Client: The target is an LSD1 subclass zinc finger protein from Microbacteriaceae: MTLFDGNALAGDLADVLGPDATSARLRCAGCGSLGVLGRARTYRTAMGSVARCVDCDSVLVTVVTDGARRWVAMPGVRAALL

The starting antibody Fv, with its heavy (HC) and light (LC) chains each numbered sequentially, is: VH: QVQLVQSGGEVKKPGASVKVSCKASGYSLFYHSTSWVRQAPGQGLEWMGWIYKLMDMAKYAQKVQGRVSMTIDTHTSTANMELRSLRSDDTAVYYCAKGEYPVEDEEDELSLDVWGQGTTVTVSS VL: DVVMTQSPLSLPVTLGQPASISCRSSQSLLDSDGNEYLSWFQQRPGQSPRRLIYKASNLASGVPDRFSGSGSGTDFTLKISRVEAEDVGVYYCMQTFDLRHTFGGGTKVEIK

In silico complex, binder last:
Amino acid sequence: MTLFDGNALAGDLADVLGPDATSARLRCAGCGSLGVLGRARTYRTAMGSVARCVDCDSVLVTVVTDGARRWVAMPGVRAALL
Amino acid sequence: QVQLVQSGGEVKKPGASVKVSCKASGYSLFYHSTSWVRQAPGQGLEWMGWIYKLMDMAKYAQKVQGRVSMTIDTHTSTANMELRSLRSDDTAVYYCAKGEYPVEDEEDELSLDVWGQGTTVTVSS
Amino acid sequence: DVVMTQSPLSLPVTLGQPASISCRSSQSLLDSDGNEYLSWFQQRPGQSPRRLIYKASNLASGVPDRFSGSGSGTDFTLKISRVEAEDVGVYYCMQTFDLRHTFGGGTKVEIK
Repeated sequence: MTLFDGNALAGDLADVLGPDATSARLRCAGCGSLGVLGRARTYRTAMGSVARCVDCDSVLVTVVTDGARRWVAMPGVRAALL
Repeated sequence: QVQLVQSGGEVKKPGASVKVSCKASGYSLFYHSTSWVRQAPGQGLEWMGWIYKLMDMAKYAQKVQGRVSMTIDTHTSTANMELRSLRSDDTAVYYCAKGEYPVEDEEDELSLDVWGQGTTVTVSS
Repeated sequence: DVVMTQSPLSLPVTLGQPASISCRSSQSLLDSDGNEYLSWFQQRPGQSPRRLIYKASNLASGVPDRFSGSGSGTDFTLKISRVEAEDVGVYYCMQTFDLRHTFGGGTKVEIK
């Protein structure tokens, strides 16, 4: 399993957060830390990609493909500053 | 030495719950998904769901949605599946399996396709 | 959910002869990454299932090369080039294109 930073999500997130998605600052719901998505600990898997908080390791963002549809969820993001 | 060892068979009455455990060795339940599959007597394989701790996600088959819960205990390397409100047609052998598509990269796990030995659950009145 | 239909339901075979099993999906299993998300499993009598093929045509580790998978889109085939006695059992296809995975109904291979 290959570890990436959150820049690996740029294409997938452009439609949701805009063309500079990985420069977005995200507030972690798990620990309250504010950080740049581009620096998040990111994993690519057969089911999709996950970005985890570098401070508390909670899941911040998932990008999954289910059939022909791509789903973006931000379950660990309390707020995003764009 | 990748293996999955399941808990013993159980006999339950309708309306009860059952919890089937699956102990993993030789790989990480955090980094690999775990699938649950059941097989009623004389019938084919029925996918029940998967849980993937790395993504903090689980997905369940529509037929059991609402009655099933899957969990991972990383400290004991144990996957658990609980099925509630049992019916006679839940009688089956229940299997756990290492997820069918581990990501293959330079640093990945060496396990390929590993299934538990099965746990027979009988639901009868 | 994606419906997986296997044929035949029962396949009597002669030792040493080829066998072919068909699997059809209700929608395409081809992803934009170019992979076909279809696996084949074997279940010998009294045993847990075993994966034979992943991503439609890749042979799983430890599986004899007399097994092969082919097809694309909605139509897939598992072939055994020369059937051996140990190949008796039920064969299942399974799609993983959707997050809710589905198995085919199974094809029972038996020696006649």

Consultant: Every structure and binding effect discussed here is computed rather than measured.

Client: What happens with HC L54D and HC V103E together? HC L54 lies against target Y43 and hydrogen-bonds through its backbone to target R52, while HC V103 touches target T45.

Consultant: Predicted binding is greatly reduced, and no reliable pose emerges. Burying carboxylates where nonpolar side chains sat is probably costly, though either mutation could be responsible.

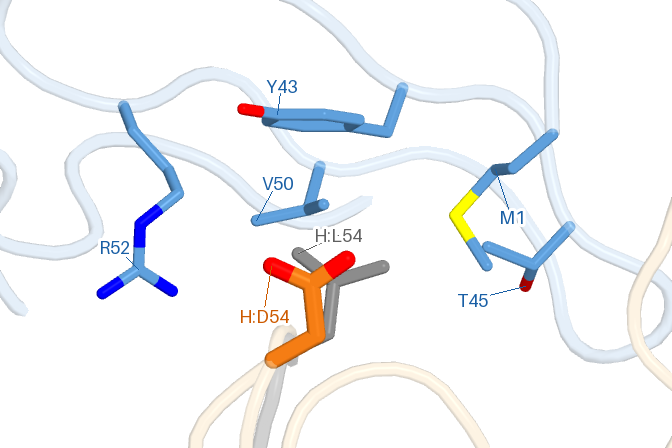
HC L54D near target Y43, T45 and R52, with the old side chain gray, the new one orange and target residues blue. Only one of the repeated predictions is pictured each time, with dashes for its possible hydrogen bonds; a bond that most other predictions lack is treated as absent in the text.

Client: And LC L99R? This CDR-L3 leucine rests on target D66 and makes a backbone hydrogen bond to it.

Consultant: The mutant scores far below the starting design in predicted binding, with no dependable placement. Arginine might seem a natural partner for aspartate, but the site may not accommodate a long, charged side chain.

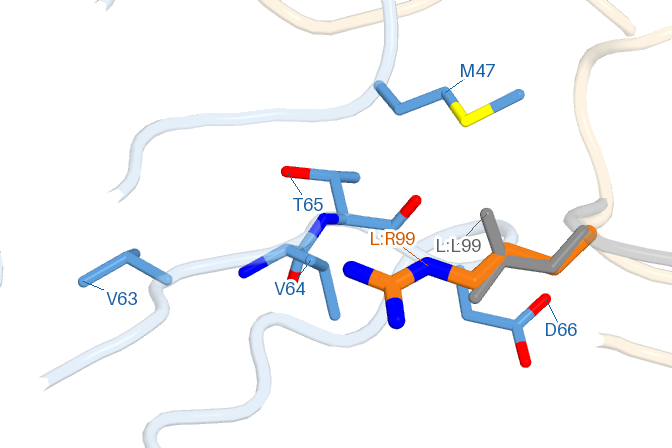
LC L99R beside target V64, T65 and D66.

Client: How about HC F30L with LC D31Y? The phenylalanine lies against target R52, and the aspartate only grazes target T65 and G67.

Consultant: This is a poorer predicted binder. LC Y31 hydrogen-bonds to target T65 and contacts G67, but HC L30 hardly reaches target R52, and LC L99 loses its bond to target D66. Those losses may outweigh the gains.

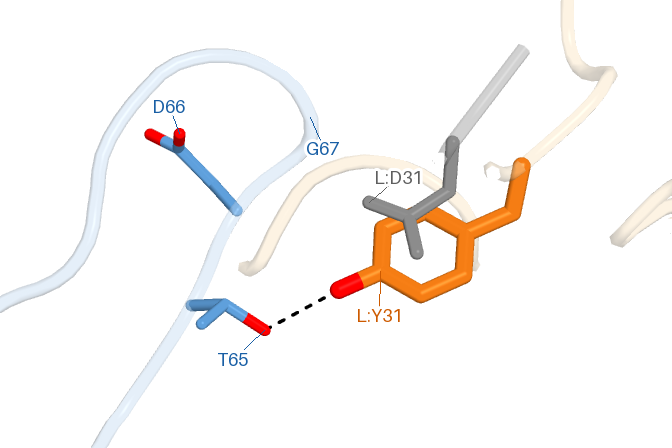
LC D31Y with target T65, D66 and G67.

Client: What if the leucine against target D66 takes the opposite charge, LC L99E?

Consultant: That is predicted to weaken binding severely, again leaving the pose uncertain. Repulsion from target D66 could contribute, but since both charges fare badly, the simpler inference is that this position needs nonpolar packing.

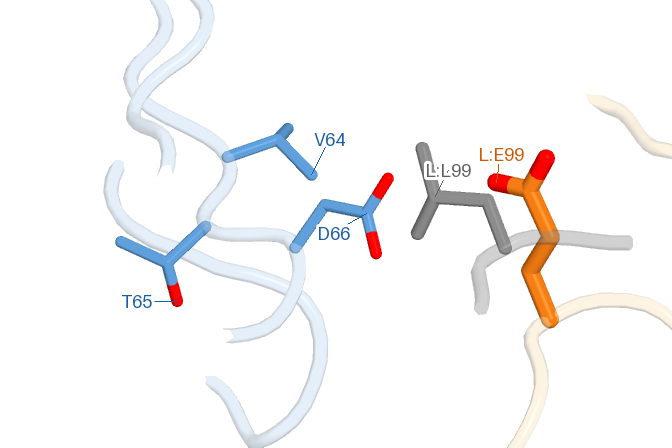
LC L99E beside target V64, T65 and D66.

Client: Consider HC D56E with LC D31S. The first aspartate touches target V59, and the second brushes target T65 and G67.

Consultant: Predicted binding is improved, and this mutant becomes the incumbent. HC E56 still touches target V59, while LC S31 makes no lasting contact. Glutamate's longer reach toward target R52 might help, as might removing a charge near target D66, but the contacts do not settle it.

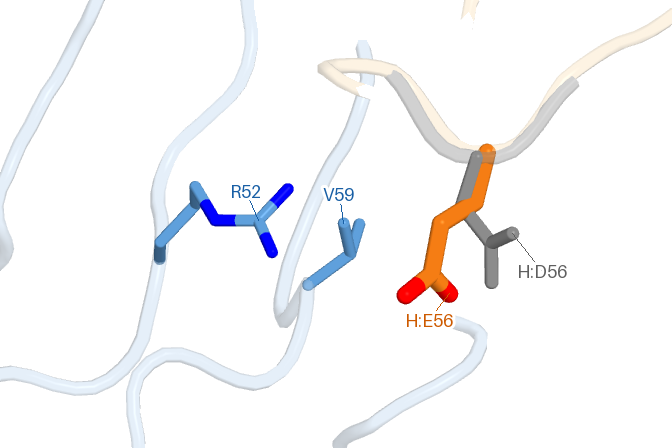
HC D56E with target R52 and V59.

Client: On that background, what about HC Y31K and HC Y101D? HC Y31 sits against target M1 and Y43, and HC Y101 skims target T45 and A46.

Consultant: The pair scores below the incumbent in predicted binding. HC K31 keeps target M1 but loses Y43, HC D101 has no steady partner, and HC V103 loses a backbone bond to target R44. New contacts elsewhere, including a salt bridge from HC E56 to target R52, apparently cannot compensate.

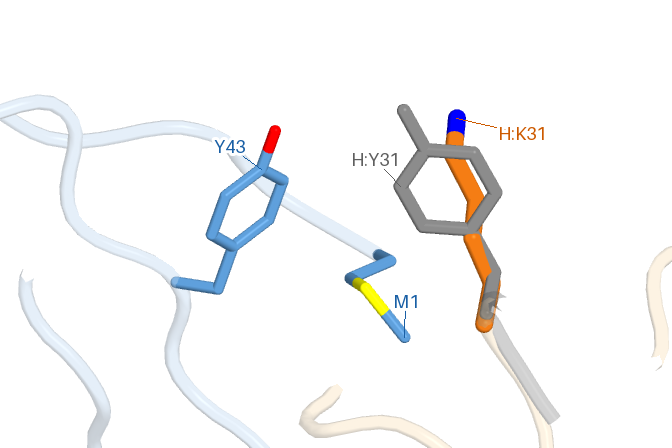
HC Y31K with target M1 and Y43.

Client: What does HC E100M do? That CDR-H3 glutamate presses against target M47.

Consultant: It is predicted to strengthen binding and is carried forward. HC M100 keeps the contact, and HC M55 and M57 now meet target M47 too, with HC M55 also trading target G48 for S49. Replacing a charge with a flexible, nonpolar side chain probably lets a hydrophobic cluster close around the target's methionine.

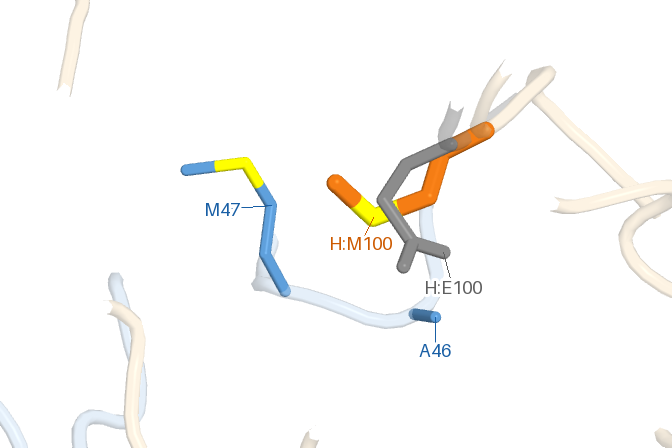
HC E100M with target A46 and M47.

Client: And LC F97L? The phenylalanine covers target G67, and their backbones share a hydrogen bond.

Consultant: Predicted binding is reduced. Leucine scarcely touches target G67, and the bond disappears. A flat ring probably suits the exposed backbone of glycine and helps hold the two loops together.

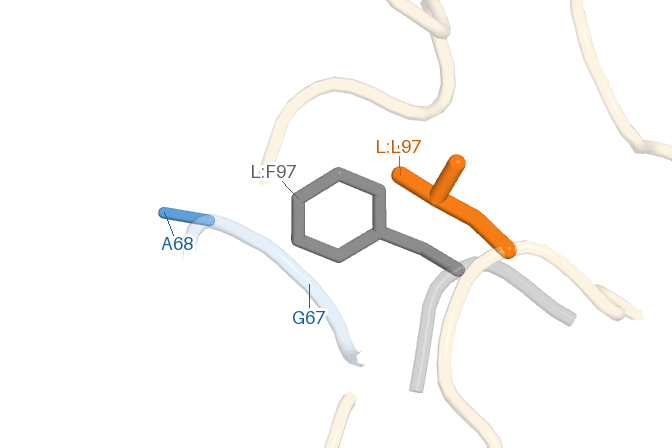
LC F97L with target G67 and A68.

Client: In CDR-H2, HC M55 contacts target M47, S49, V50 and T62. How does HC M55F fare?

Consultant: It is a better predicted binder and becomes the incumbent. The ring keeps those contacts and adds target T45, G48 and V64, although HC M57 lets go of target M47. A broad, rigid side chain seems to fill this patch across the strands more completely.

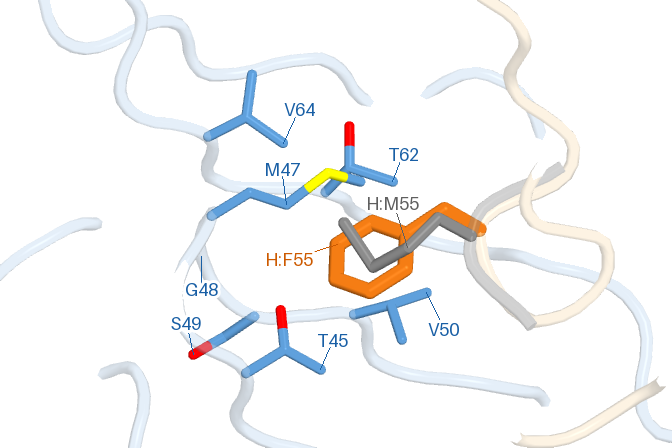
HC M55F among target T45, M47, G48, S49, V50, T62 and V64.

Client: What about HC M57P with LC F97H? The methionine leans on target V64, and the phenylalanine lies on target G67 with its backbone bond.

Consultant: Predicted binding is sharply reduced, and the complex has no trustworthy pose. Proline could distort CDR-H2, and histidine is smaller and more polar than phenylalanine. Their effects cannot be separated here.

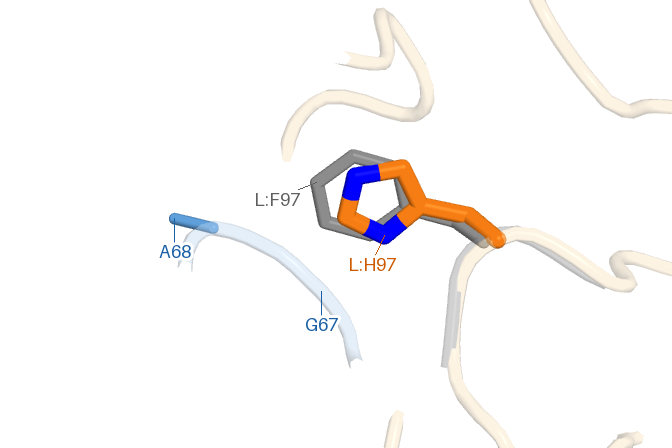
LC F97H near target G67 and A68.

Client: HC P102 nestles against target M1, Y43 and T45. What comes of HC P102W?

Consultant: The mutant is a poorer predicted binder than the incumbent. HC W102 gives up that packing for a backbone bond to target A46, and HC Y101 gains target A46 and M47. Meanwhile, HC V103 loses its bond to target R44, and HC E104 leaves target T2. Compact, rigid proline probably keeps CDR-H3 aligned with the target's strand.

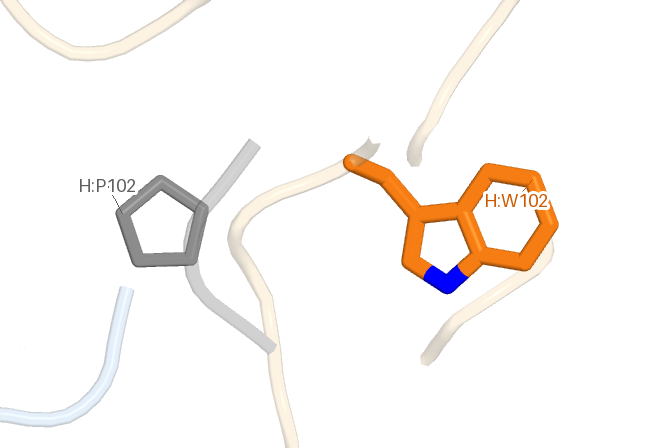
HC P102W, with no target residue near enough to be drawn.

Client: Suppose HC F55M is combined with HC Y101D. The phenylalanine spans the patch from target T45 to V64, and the tyrosine now touches target M1 and hydrogen-bonds to its backbone.

Consultant: Together they are predicted to weaken binding greatly. HC M55 retains only target M47, V50 and T62, and HC D101 finds no stable contact. HC P102 also loses target Y43 and T45, and HC V103 its bond to target R44. The reversion likely undoes the earlier gain, while the aspartate may unsettle CDR-H3, since that bond vanishes in both mutants carrying it.

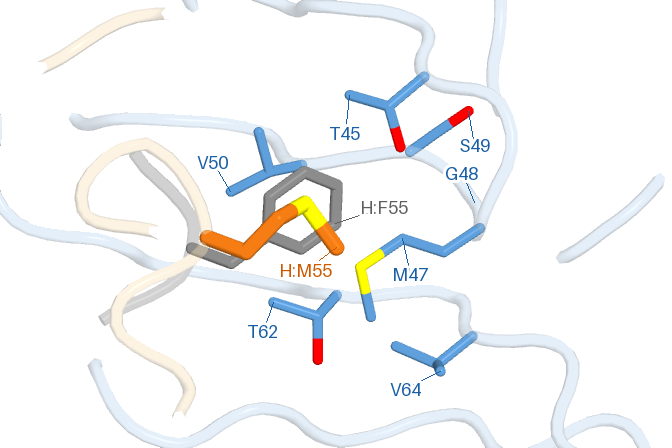
HC F55M among target T45, M47, V50, T62 and V64.

Client: How about HC L54Q and HC Y101I? The leucine touches target Y43 and V50, with its backbone bonded to R52, and the tyrosine holds target M1.

Consultant: Predicted binding falls far below the incumbent's, with no convincing pose. Both polar replacements of HC L54 give this result, suggesting a hydrophobic site, but neither is tested alone. Isoleucine also lacks the tyrosine's ring and hydroxyl.

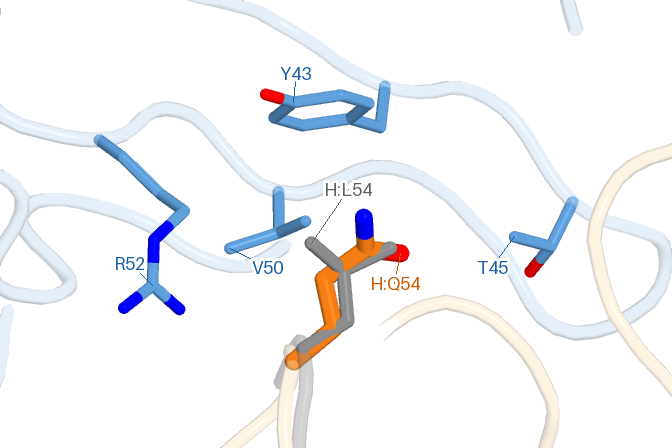
HC L54Q near target Y43, T45, V50 and R52.

Client: And HC F30Q with HC E104W? They currently rest on target R52 and T2, respectively.

Consultant: This is a much poorer predicted binder. HC Q30 leaves target R52 and merely grazes D57, while HC W104 lies against target R44, T45 and A46. New hydrogen bonds form to target M1 and T45, but HC Y52 loses target T45, HC P102 loses target Y43, and HC V103 loses its bond to target R44. Tryptophan may displace the loop, and losing the ring against the arginine may add to the cost.

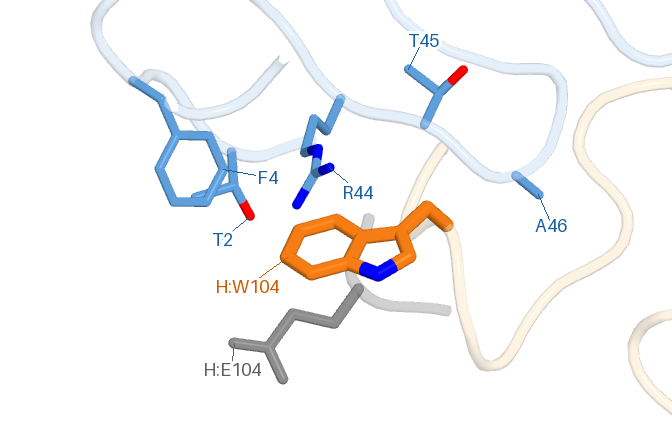
HC E104W with target T2, R44, T45 and A46.

Client: What does a hydroxyl do in HC F55Y? The phenylalanine contacts target T45, M47, G48, S49, V50, T62 and V64.

Consultant: Predicted binding is reduced, so the incumbent stays. Tyrosine keeps nearly all the packing and hydrogen-bonds to target T45 and the backbone of G48 and S49. The contacts alone do not explain the drop; perhaps those bonds fail to repay the cost of stripping water from the hydroxyl.

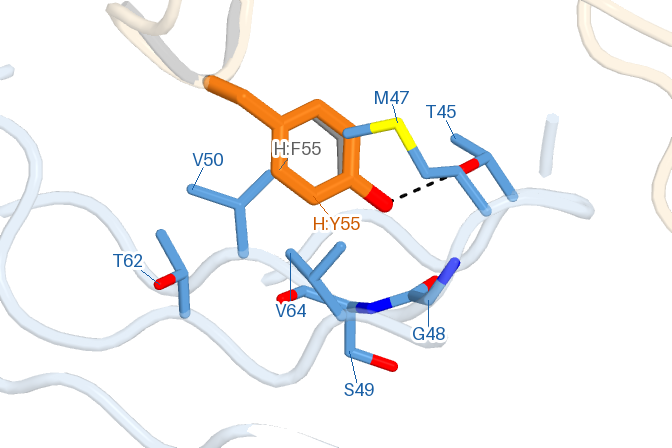
HC F55Y among target T45, M47, G48, S49, V50, T62 and V64.

Client: Which design comes out best overall?

Consultant: The one carrying HC M55F, HC D56E, HC E100M and LC D31S. It is a far better predicted binder than the start, with a confidently modelled interface: VH: QVQLVQSGGEVKKPGASVKVSCKASGYSLFYHSTSWVRQAPGQGLEWMGWIYKLFEMAKYAQKVQGRVSMTIDTHTSTANMELRSLRSDDTAVYYCAKGMYPVEDEEDELSLDVWGQGTTVTVSS VL: DVVMTQSPLSLPVTLGQPASISCRSSQSLLSSDGNEYLSWFQQRPGQSPRRLIYKASNLASGVPDRFSGSGSGTDFTLKISRVEAEDVGVYYCMQTFDLRHTFGGGTKVEIK

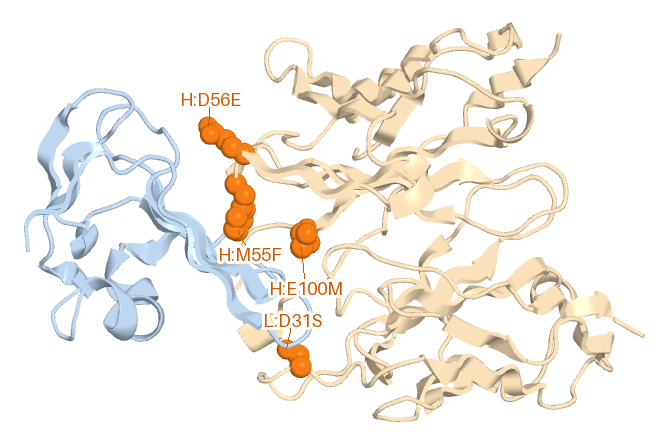
The final complex, with the target pale blue, the binder pale orange and side chains that differ from the start as orange spheres.

Client: What does this target want from a binder?

Consultant: The predictions favor nonpolar packing around target M47 and the neighboring strands. Phenylalanine suits HC 55 better than methionine or tyrosine, and methionine suits HC 100 better than glutamate. HC W50, HC Y52 and LC L99 also surround target M47, while HC L54 and M57 cover target V50 and V64.

At the edges, they favor aromatic rings: LC F97 on target G67 and, on evidence from paired mutations, HC F30 on target R52 and HC Y31 and Y101 by target M1. HC E56 forms a salt bridge with target R52 in the final model, though its benefit is not separated from that of LC S31.

They also favor preserving the backbone bonds from HC L54 to target R52, HC V103 to target R44, LC F97 to target G67 and LC L99 to target D66. The changes to avoid are a charge at LC 99, bulk in place of HC P102 and, probably, polar side chains at HC 54. New hydrogen bonds alone do not ensure better predicted binding, especially when they displace existing contacts.